# Substitutions in a minibinder against a helix-turn-helix protein

The target was a helix-turn-helix domain-containing protein from Bacillota, and the sequence used may represent one domain of it. Its binding site combined hydrophobic side chains, a glycine-containing loop and several acidic residues.

Target sequence: MFNIAWKGADTLLKSNEAYKLVFREYPDVVNVEQMCEMLGGISTKTGYRLLKQNKIKHFKIGRSYKIPKLHIFEYLDVVQESNA

Starting binder, 68 residues: DPYAGAIIDYWIEALILVLKGKAVSKSKKLKVLEKAKENFKKAKSLSLRTRRTFEINFPVFKELIARL

Backbone model:
């Protein structure tokens, strides 16, 4: 029996499933250099600025930024809505 | 290198459009992805890791666009 929670299957592919299909060569939690690669090769200076300004949700272990891939995609959704 | 900058803009737009799913036409998504690919072919300043990322993910994006 299909679960009623799956009635938005195309929506799930659009947001949650799409990131699982792209960037599979990256771990689920990335460092700044990997995030910059995923964003098209932006400079790490720009990448650190996005993190320091809290544009992309992240956590730190010591001095090292750790960024879940999901938060990178959430940022892209927010930027698109803010600029629309 | 102006092509490297143009790749970033079109790549980010392509990511956003794929995430929007059916709200954006396949034709528009493909057009943006092809512009990113054209600039990727011309760019000279991309790191090897960035090139690998594009090479791996261009066909994945194309497949996602076809499925969405």
């Amino acid at each position: 029996m299909f679960n009623i929670a799956w009635k938005g299957a195309d929506t799930l592919l659009k947001s949650n499933e799409a990131y699982k299909l792209v960037f599979r060569e990256y771990p689920d939690v990335v460092n700044v250099e990997q995030m910059c690669e995923m964003l098209g090769g932006i400079s790490t200076k720009t990448g650190y600025r996005l993190l320091k300004q809290n544009k992309i949700k992240h956590f730190k272990i010591g001095r090292s930024y750790k960024i879940p891939k999901l938060h990178i995609f959430e940022y892209l959704d927010v930027v698109q809505e803010s600029n629309a | 290198d102006p092509y490297a900058g143009a790749i970033i803009d079109y790549w980010i737009e392509a990511l956003i459009l794929v995430l929007k799913g059916k709200a954006v036409s396949k034709s528009k998504k493909l057009k943006v992805l092809e512009k990113a690919k054209e600039n990727f072919k011309k760019a000279k300043s991309l790191s090897l890791r960035t090139r690998r990322t594009f090479e791996i993910n261009f066909p994945v994006f194309k497949e996602l666009i076809a499925r969405l």

Binder helix 1 lay against target F23, L39, F73 and L76 and the G40–I42 loop. Binder helix 3 met the target stretch from L21 to Y26 and reached E37. Each candidate below was made from the running best and compared with it. All structures and changes in binding were computed, and none was checked by experiment.

## Candidate 1: F54Y

F54Y gave a large predicted gain over the starting design. In helix 3, the original phenylalanine had rested against target G40, whereas the tyrosine made no consistent contact with the target. Tyrosine keeps the aromatic ring and adds a hydroxyl, which might suit a position near exposed loop backbone, but the contacts did not explain the gain. Y54 was carried forward in the new running best.

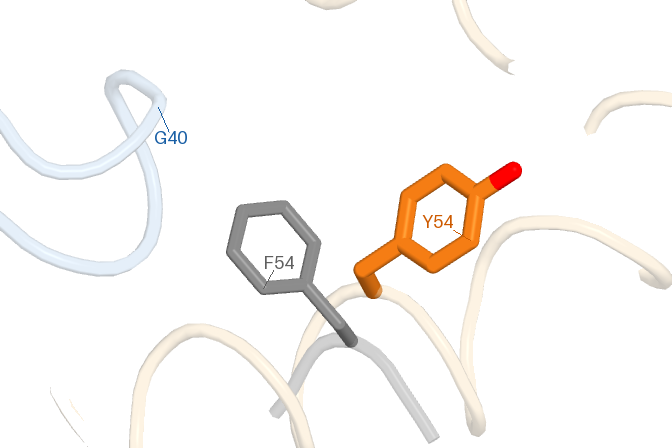
F54Y beside target G40, with the old side chain in gray, the new one in orange and the target in blue. Only one of the repeated predictions is pictured each time, with dashes for its possible hydrogen bonds; only those that persist from model to model count as bonds in the text.

## Candidate 2: T50V and Y54F

Predicted affinity fell when T50V was combined with the reversion Y54F. Binder T50 had only grazed target E37, G40 and G41. Valine, similar in shape but nonpolar, packed against E37 and G41, while the restored phenylalanine found no steady partner. The binder shifted, and its K20 lost a salt bridge to target D77. Since the reversion undid a favorable change, valine could not be blamed alone.

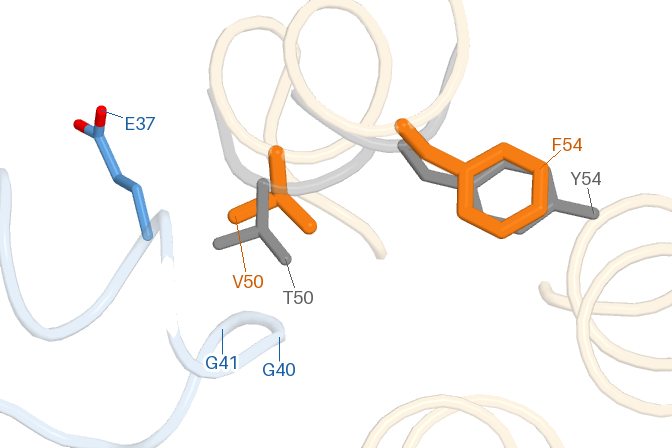
T50V and Y54F with target E37, G40 and G41.

## Candidate 3: L46T

L46T produced a predicted loss. This binder loop residue had brushed target G40 and G41, and the shorter, more polar threonine brushed only G41. Leucine may have covered the interface edge or supported its own loop better, though such faint contacts offered little explanation.

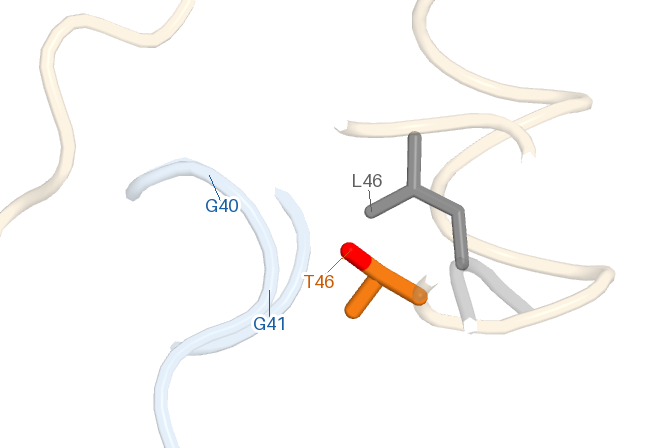
L46T near target G40 and G41.

## Candidate 4: V18S and L64Y

Together, V18S and L64Y lowered predicted affinity sharply. Binder V18 had lightly touched target L13, A18 and V22, and binder L64 had packed against target L21. The variant could not be placed reliably on the target. Serine removes nonpolar surface and tyrosine demands more room, so either could have disturbed this hydrophobic region.

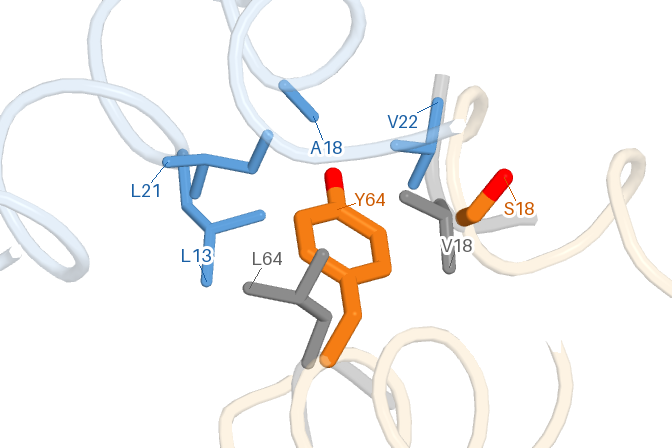
L64Y and V18S, overlaid on the earlier pose, with target L13, A18, L21 and V22.

## Candidate 5: Y3A and L19S

A large predicted loss followed Y3A and L19S. At opposite ends of helix 1, binder Y3 had contacted target R49 and L50, and binder L19 had lain against the rings of target Y19 and F73. No dependable binding arrangement emerged. Both substitutions shortened packing side chains, which plausibly loosened the helix's hold, but their effects were not separated.

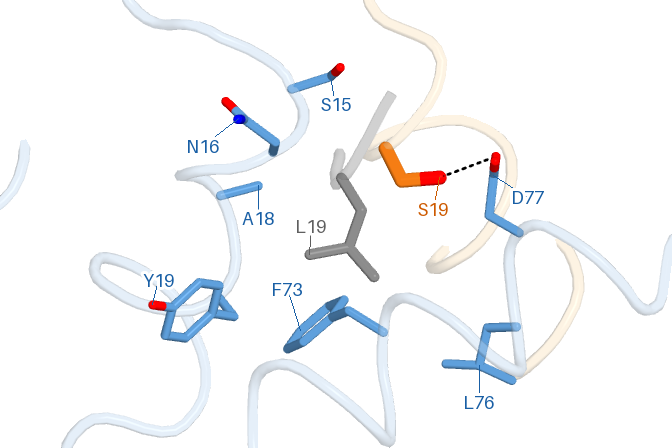
L19S among target residues including Y19, F73 and L76.

## Candidate 6: R49D and E63M

With R49D and E63M, predicted affinity fell steeply. Binder R49 had formed a salt bridge with target E37, and binder E63 had leaned on target W6. Aspartate would replace an attractive charge pair with two negative charges. That was a reasonable cause, although the variant's position was uncertain and methionine might also have contributed.

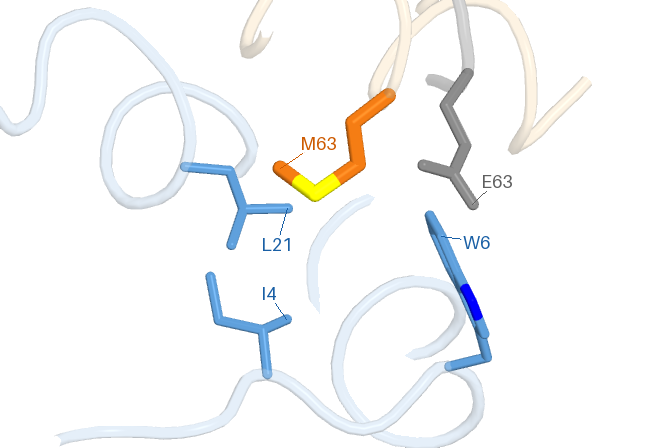
E63M, overlaid on the earlier pose, with target I4, W6 and L21.

## Candidate 7: R67K

R67K lowered predicted affinity. The arginine in helix 3 had packed against target W6, but lysine held no steady contact. Elsewhere, binder T50 gained contact with target G41, and binder K20 lost contact with target Q80. Because charge was conserved, the result suggested a role for shape: arginine's flat guanidinium group offers an aromatic ring more surface than lysine's amine does.

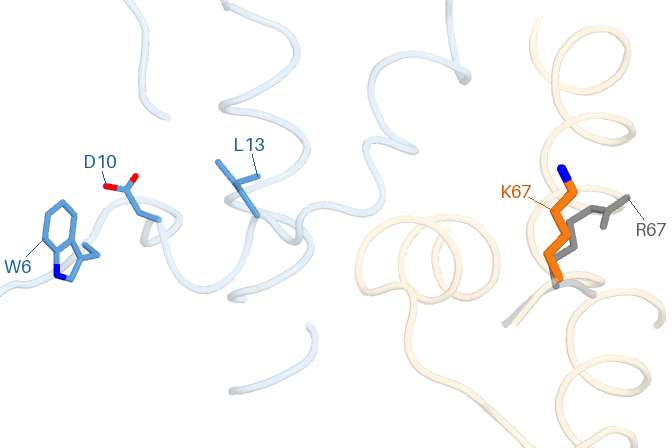
R67K with target W6, D10 and L13.

## Candidate 8: I16R and T50V

The pair I16R and T50V brought a predicted loss. Binder I16 had touched target Q80, whereas arginine packed against target L76 and hydrogen-bonded to its backbone. Binder V50 again met target E37 and G41. The pose moved, separating binder I12 from target L39 and binder F61 from target F23, and breaking the salt bridge from binder K20 to target D77. The new contacts apparently did not repay these losses.

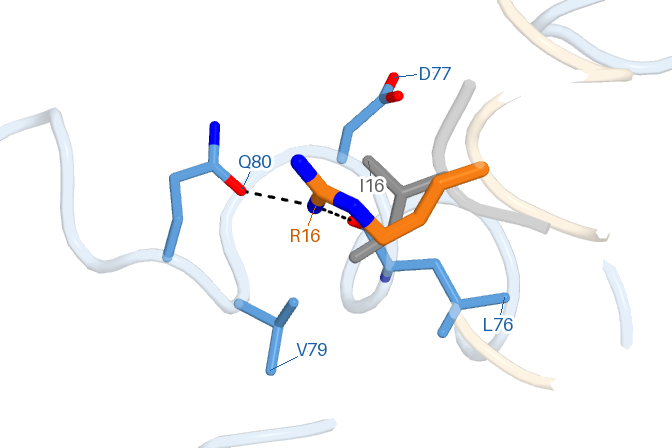
I16R with target L76, D77, V79 and Q80.

## Candidate 9: L15E and L46Q

L15E with L46Q caused a large predicted loss. In helix 1, binder L15 had sat among target F23, F73 and L76, and glutamate retained only F23 and L76. Binder Q46 lost leucine's light touch on the target glycines. Binder I8 gained contact with target N83, but binder R49 lost its salt bridge to target E37. Placing a carboxylate among nonpolar groups is costly and was the likeliest cause, though L15E was not tested alone.

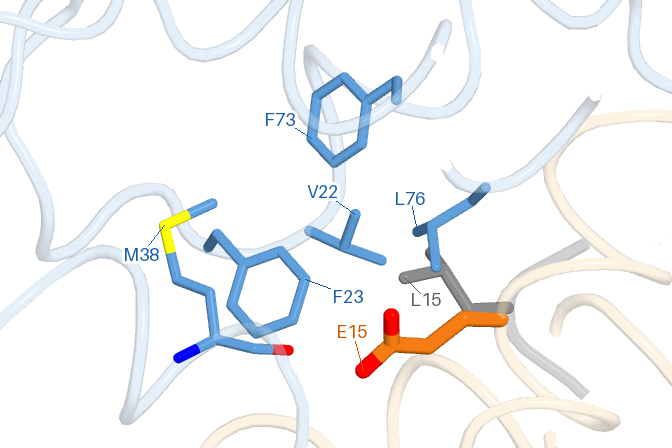
L15E with target V22, F23, M38, F73 and L76.

## Candidate 10: K20R

Predicted affinity fell with K20R. The lysine in helix 1 had both paired with target D77 and packed against target Q80, and arginine kept only the salt bridge. Binder T50 gained contact with target G41, while binder I12 lost target L39. The bulkier charged group seemed to fit this part of the site less well.

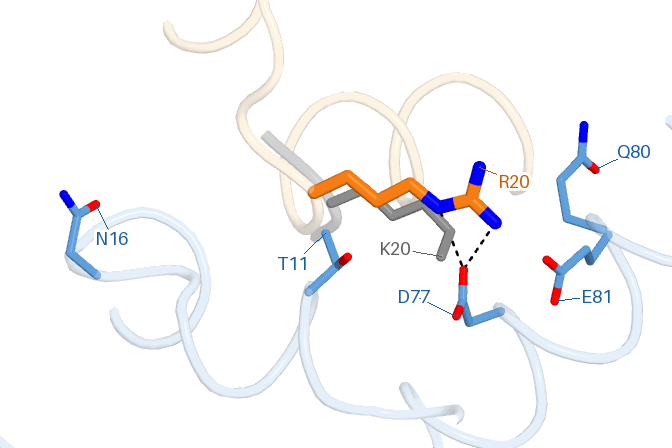
R20 replacing K20 near target N16, D77, Q80 and E81.

## Candidate 11: D1W and N57Y

Combining D1W and N57Y gave a large predicted loss. Binder D1 had scarcely reached target K55 and Y75. Binder N57, by contrast, had packed against target F23 and hydrogen-bonded to both its backbone and target E25. The variant had no reliable pose. A tyrosine ring would struggle to reproduce the compact amide's bonds, making N57Y the stronger suspect of the two.

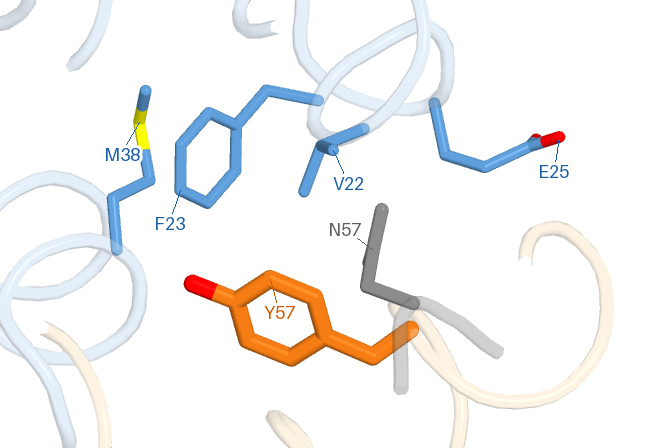
N57Y with target V22, F23, E25 and M38.

## Candidate 12: A4Q and R67L

Predicted affinity dropped far below the running best with A4Q and R67L. Binder A4 had made glancing contact with target V79, and binder R67 had rested on target W6. The new contacts could not be established. Leucine lacks arginine's reach and charge, which may have mattered, but an effect of glutamine could not be excluded.

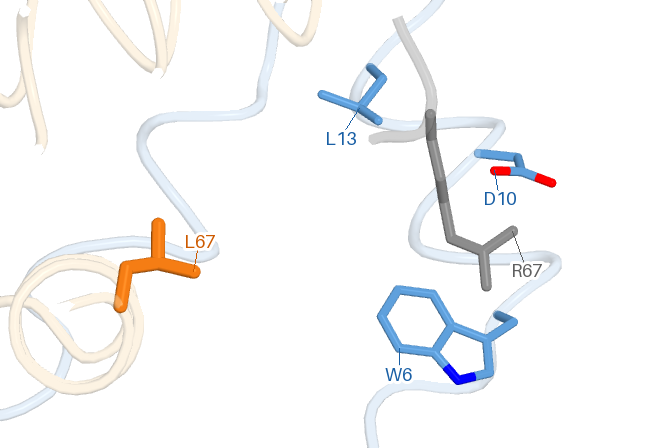
R67L, overlaid on the earlier pose, with target W6, D10 and L13.

## Candidate 13: A4L and E63R

A4L and E63R led to a large predicted loss. Leucine enlarged the binder side chain near target V79, and arginine reversed the charge of one that had contacted target W6. The binder's placement became uncertain. Its R63 would sit about one helical turn from its R67, so repulsion within helix 3 was one possible cause.

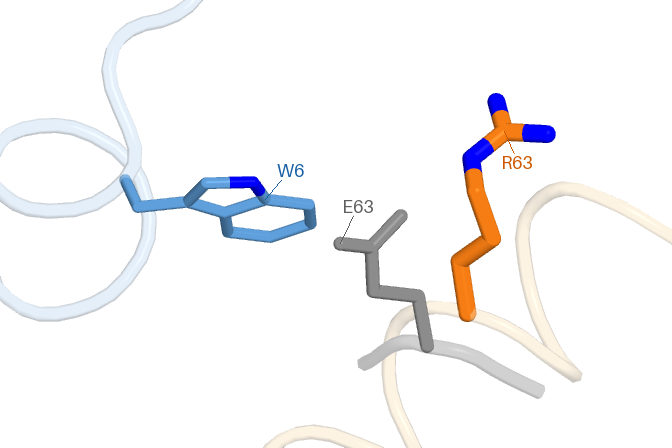
E63R, overlaid on the earlier pose, beside target W6.

## Candidate 14: R67E

On its own, R67E cut predicted affinity sharply. Arginine had packed against target W6, and with glutamate no convincing pose was found. Lysine had cost less at this position, suggesting that positive charge mattered as well as shape, perhaps because acidic residues such as target D10 lay nearby.

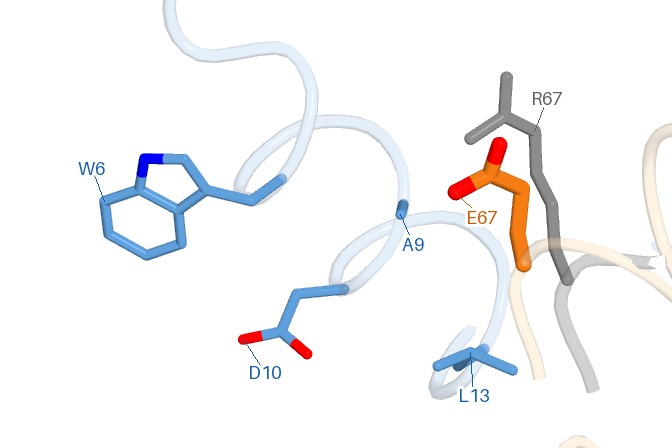
R67E with target W6, A9, D10 and L13.

## Candidate 15: Y3Q and K20A

The result of Y3Q and K20A was a large predicted loss. Glutamine replaced the binder ring that had met target R49 and L50. Alanine removed the charge that had paired with target D77 and the chain that had touched target Q80. The complex could not be modelled with confidence, and either change might have been responsible.

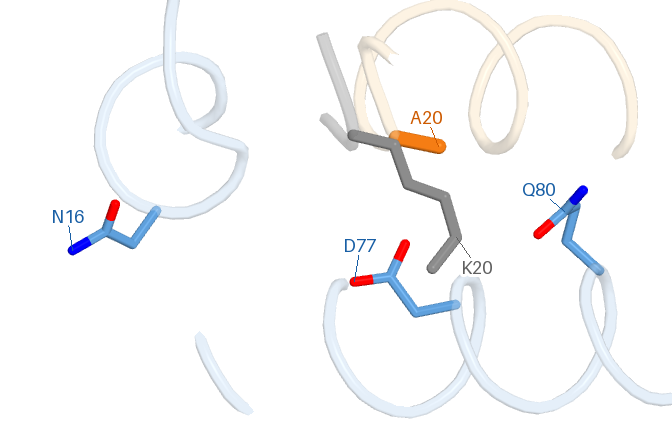
K20A with target N16, D77 and Q80.

## Candidate 16: A4M and L68Q

With A4M and L68Q, predicted affinity rose sharply. Binder position 4 exchanged a faint contact with target V79 for one with target G41, and the terminal position 68 had no steady contact before or after. The binder shifted, however. Its Y54 now packed against target G40 and hydrogen-bonded to that backbone, its L64 reached target A18, and its F61 left target F23.

The benefit may have come from this repositioning, and neither substitution could be credited alone. Both joined Y54 in the running best.

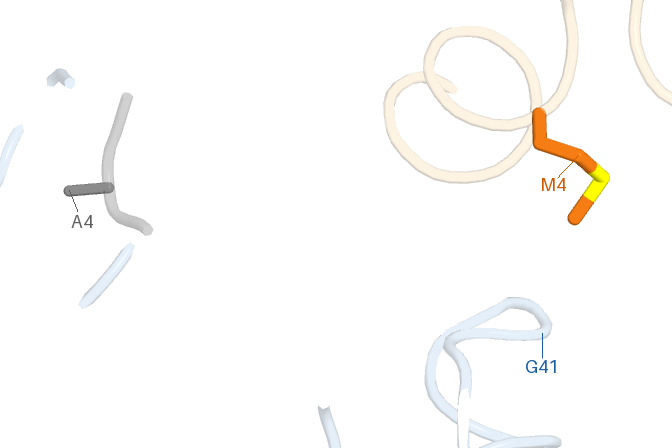
A4M near target G41, with the old binder overlaid on the new pose.

## Candidate 17: I7F and I16R

I7F and I16R yielded a predicted gain. Binder I7 had lacked a steady partner, whereas phenylalanine lay against target G40, where the absence of a side chain lets a ring approach the backbone. Binder R16 kept isoleucine's contacts with target L76 and Q80 and added a hydrogen bond to the backbone of target V79.

Binder I8 and T50 also gained contact with target G40, and binder K20 traded packing on target Q80 for a hydrogen bond to the backbone of target D77. Binder R49 lost its salt bridge and binder Y54 its backbone hydrogen bond. Both substitutions were carried forward. I16R had earlier accompanied a predicted loss, so its partner substitution or the surrounding design probably mattered.

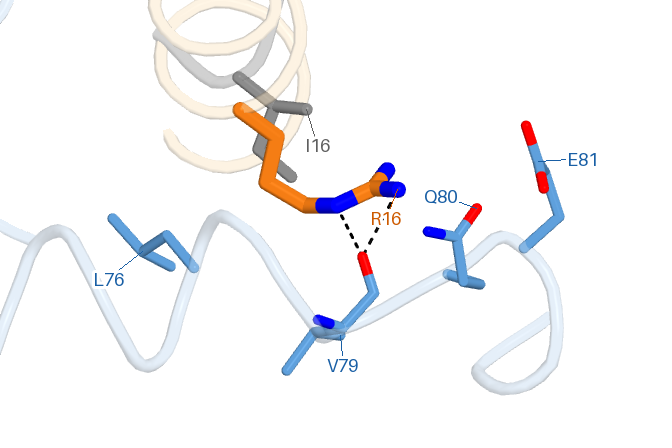
I16R with target L76, V79, Q80 and E81.

## Candidate 18: T50N

T50N resulted in a large predicted loss. Threonine had packed against target G40 and G41. Asparagine hydrogen-bonded to both backbones but packed only against G41. Farther along helix 3, binder L64 lost contact with target E17, and binder R67 lost its salt bridge to the same residue. New hydrogen bonds must repay the cost of displacing water, and these apparently failed to offset the lost interactions.

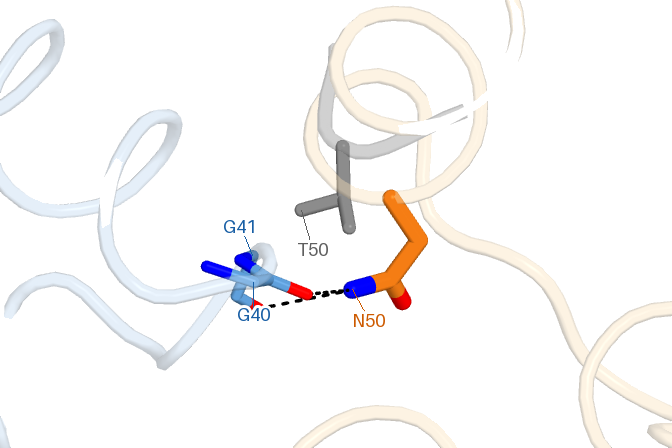
T50N with target G40 and G41, with the old binder overlaid on the new pose.

## The resulting design

Candidate 17 was the best overall. It carried A4M, I7F, I16R, F54Y and L68Q, and showed a large predicted gain over the start with a confidently modelled interface.

Final binder: DPYMGAFIDYWIEALRLVLKGKAVSKSKKLKVLEKAKENFKKAKSLSLRTRRTYEINFPVFKELIARQ

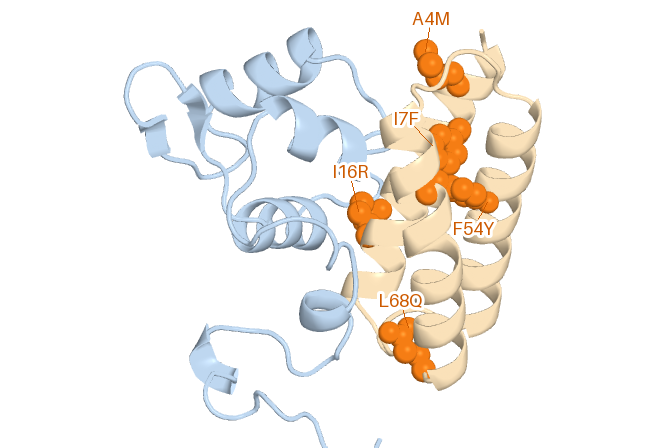
The final complex, with the target in pale blue, the binder in pale orange and side chains that differ from the start as orange spheres.

## What this target wants from a binder

The predictions favored a hydrophobic face on helix 1. Binder W11, I12, L15 and L19 covered target F23, L39, F73 and L76, while binder F7 and I8 lay against the glycine loop. Long, positive side chains suited the edge of this face, where binder R16 reached the backbone of target V79 and lysine was preferred at binder position 20, opposite target D77.

On helix 3, the favored design kept threonine at 50 against the glycines and tyrosine at 54. Binder T53 and N57 supplied hydrogen bonds to the target's F23–Y26 loop, and nonpolar binder V60, F61 and L64 covered target L21 and V22. Binder R49 lay beside target E37. Binder R67, which finally paired with target E17, outperformed both lysine and glutamate.

The predictions disfavored asparagine at binder position 50 and, with less certainty because the substitutions came in pairs, polar residues at 15, 18 or 19, an acid at 49, tyrosine at 57 or 64, and replacement of Y3 or E63. They also argued against adding a local contact at the expense of the fit along both helices.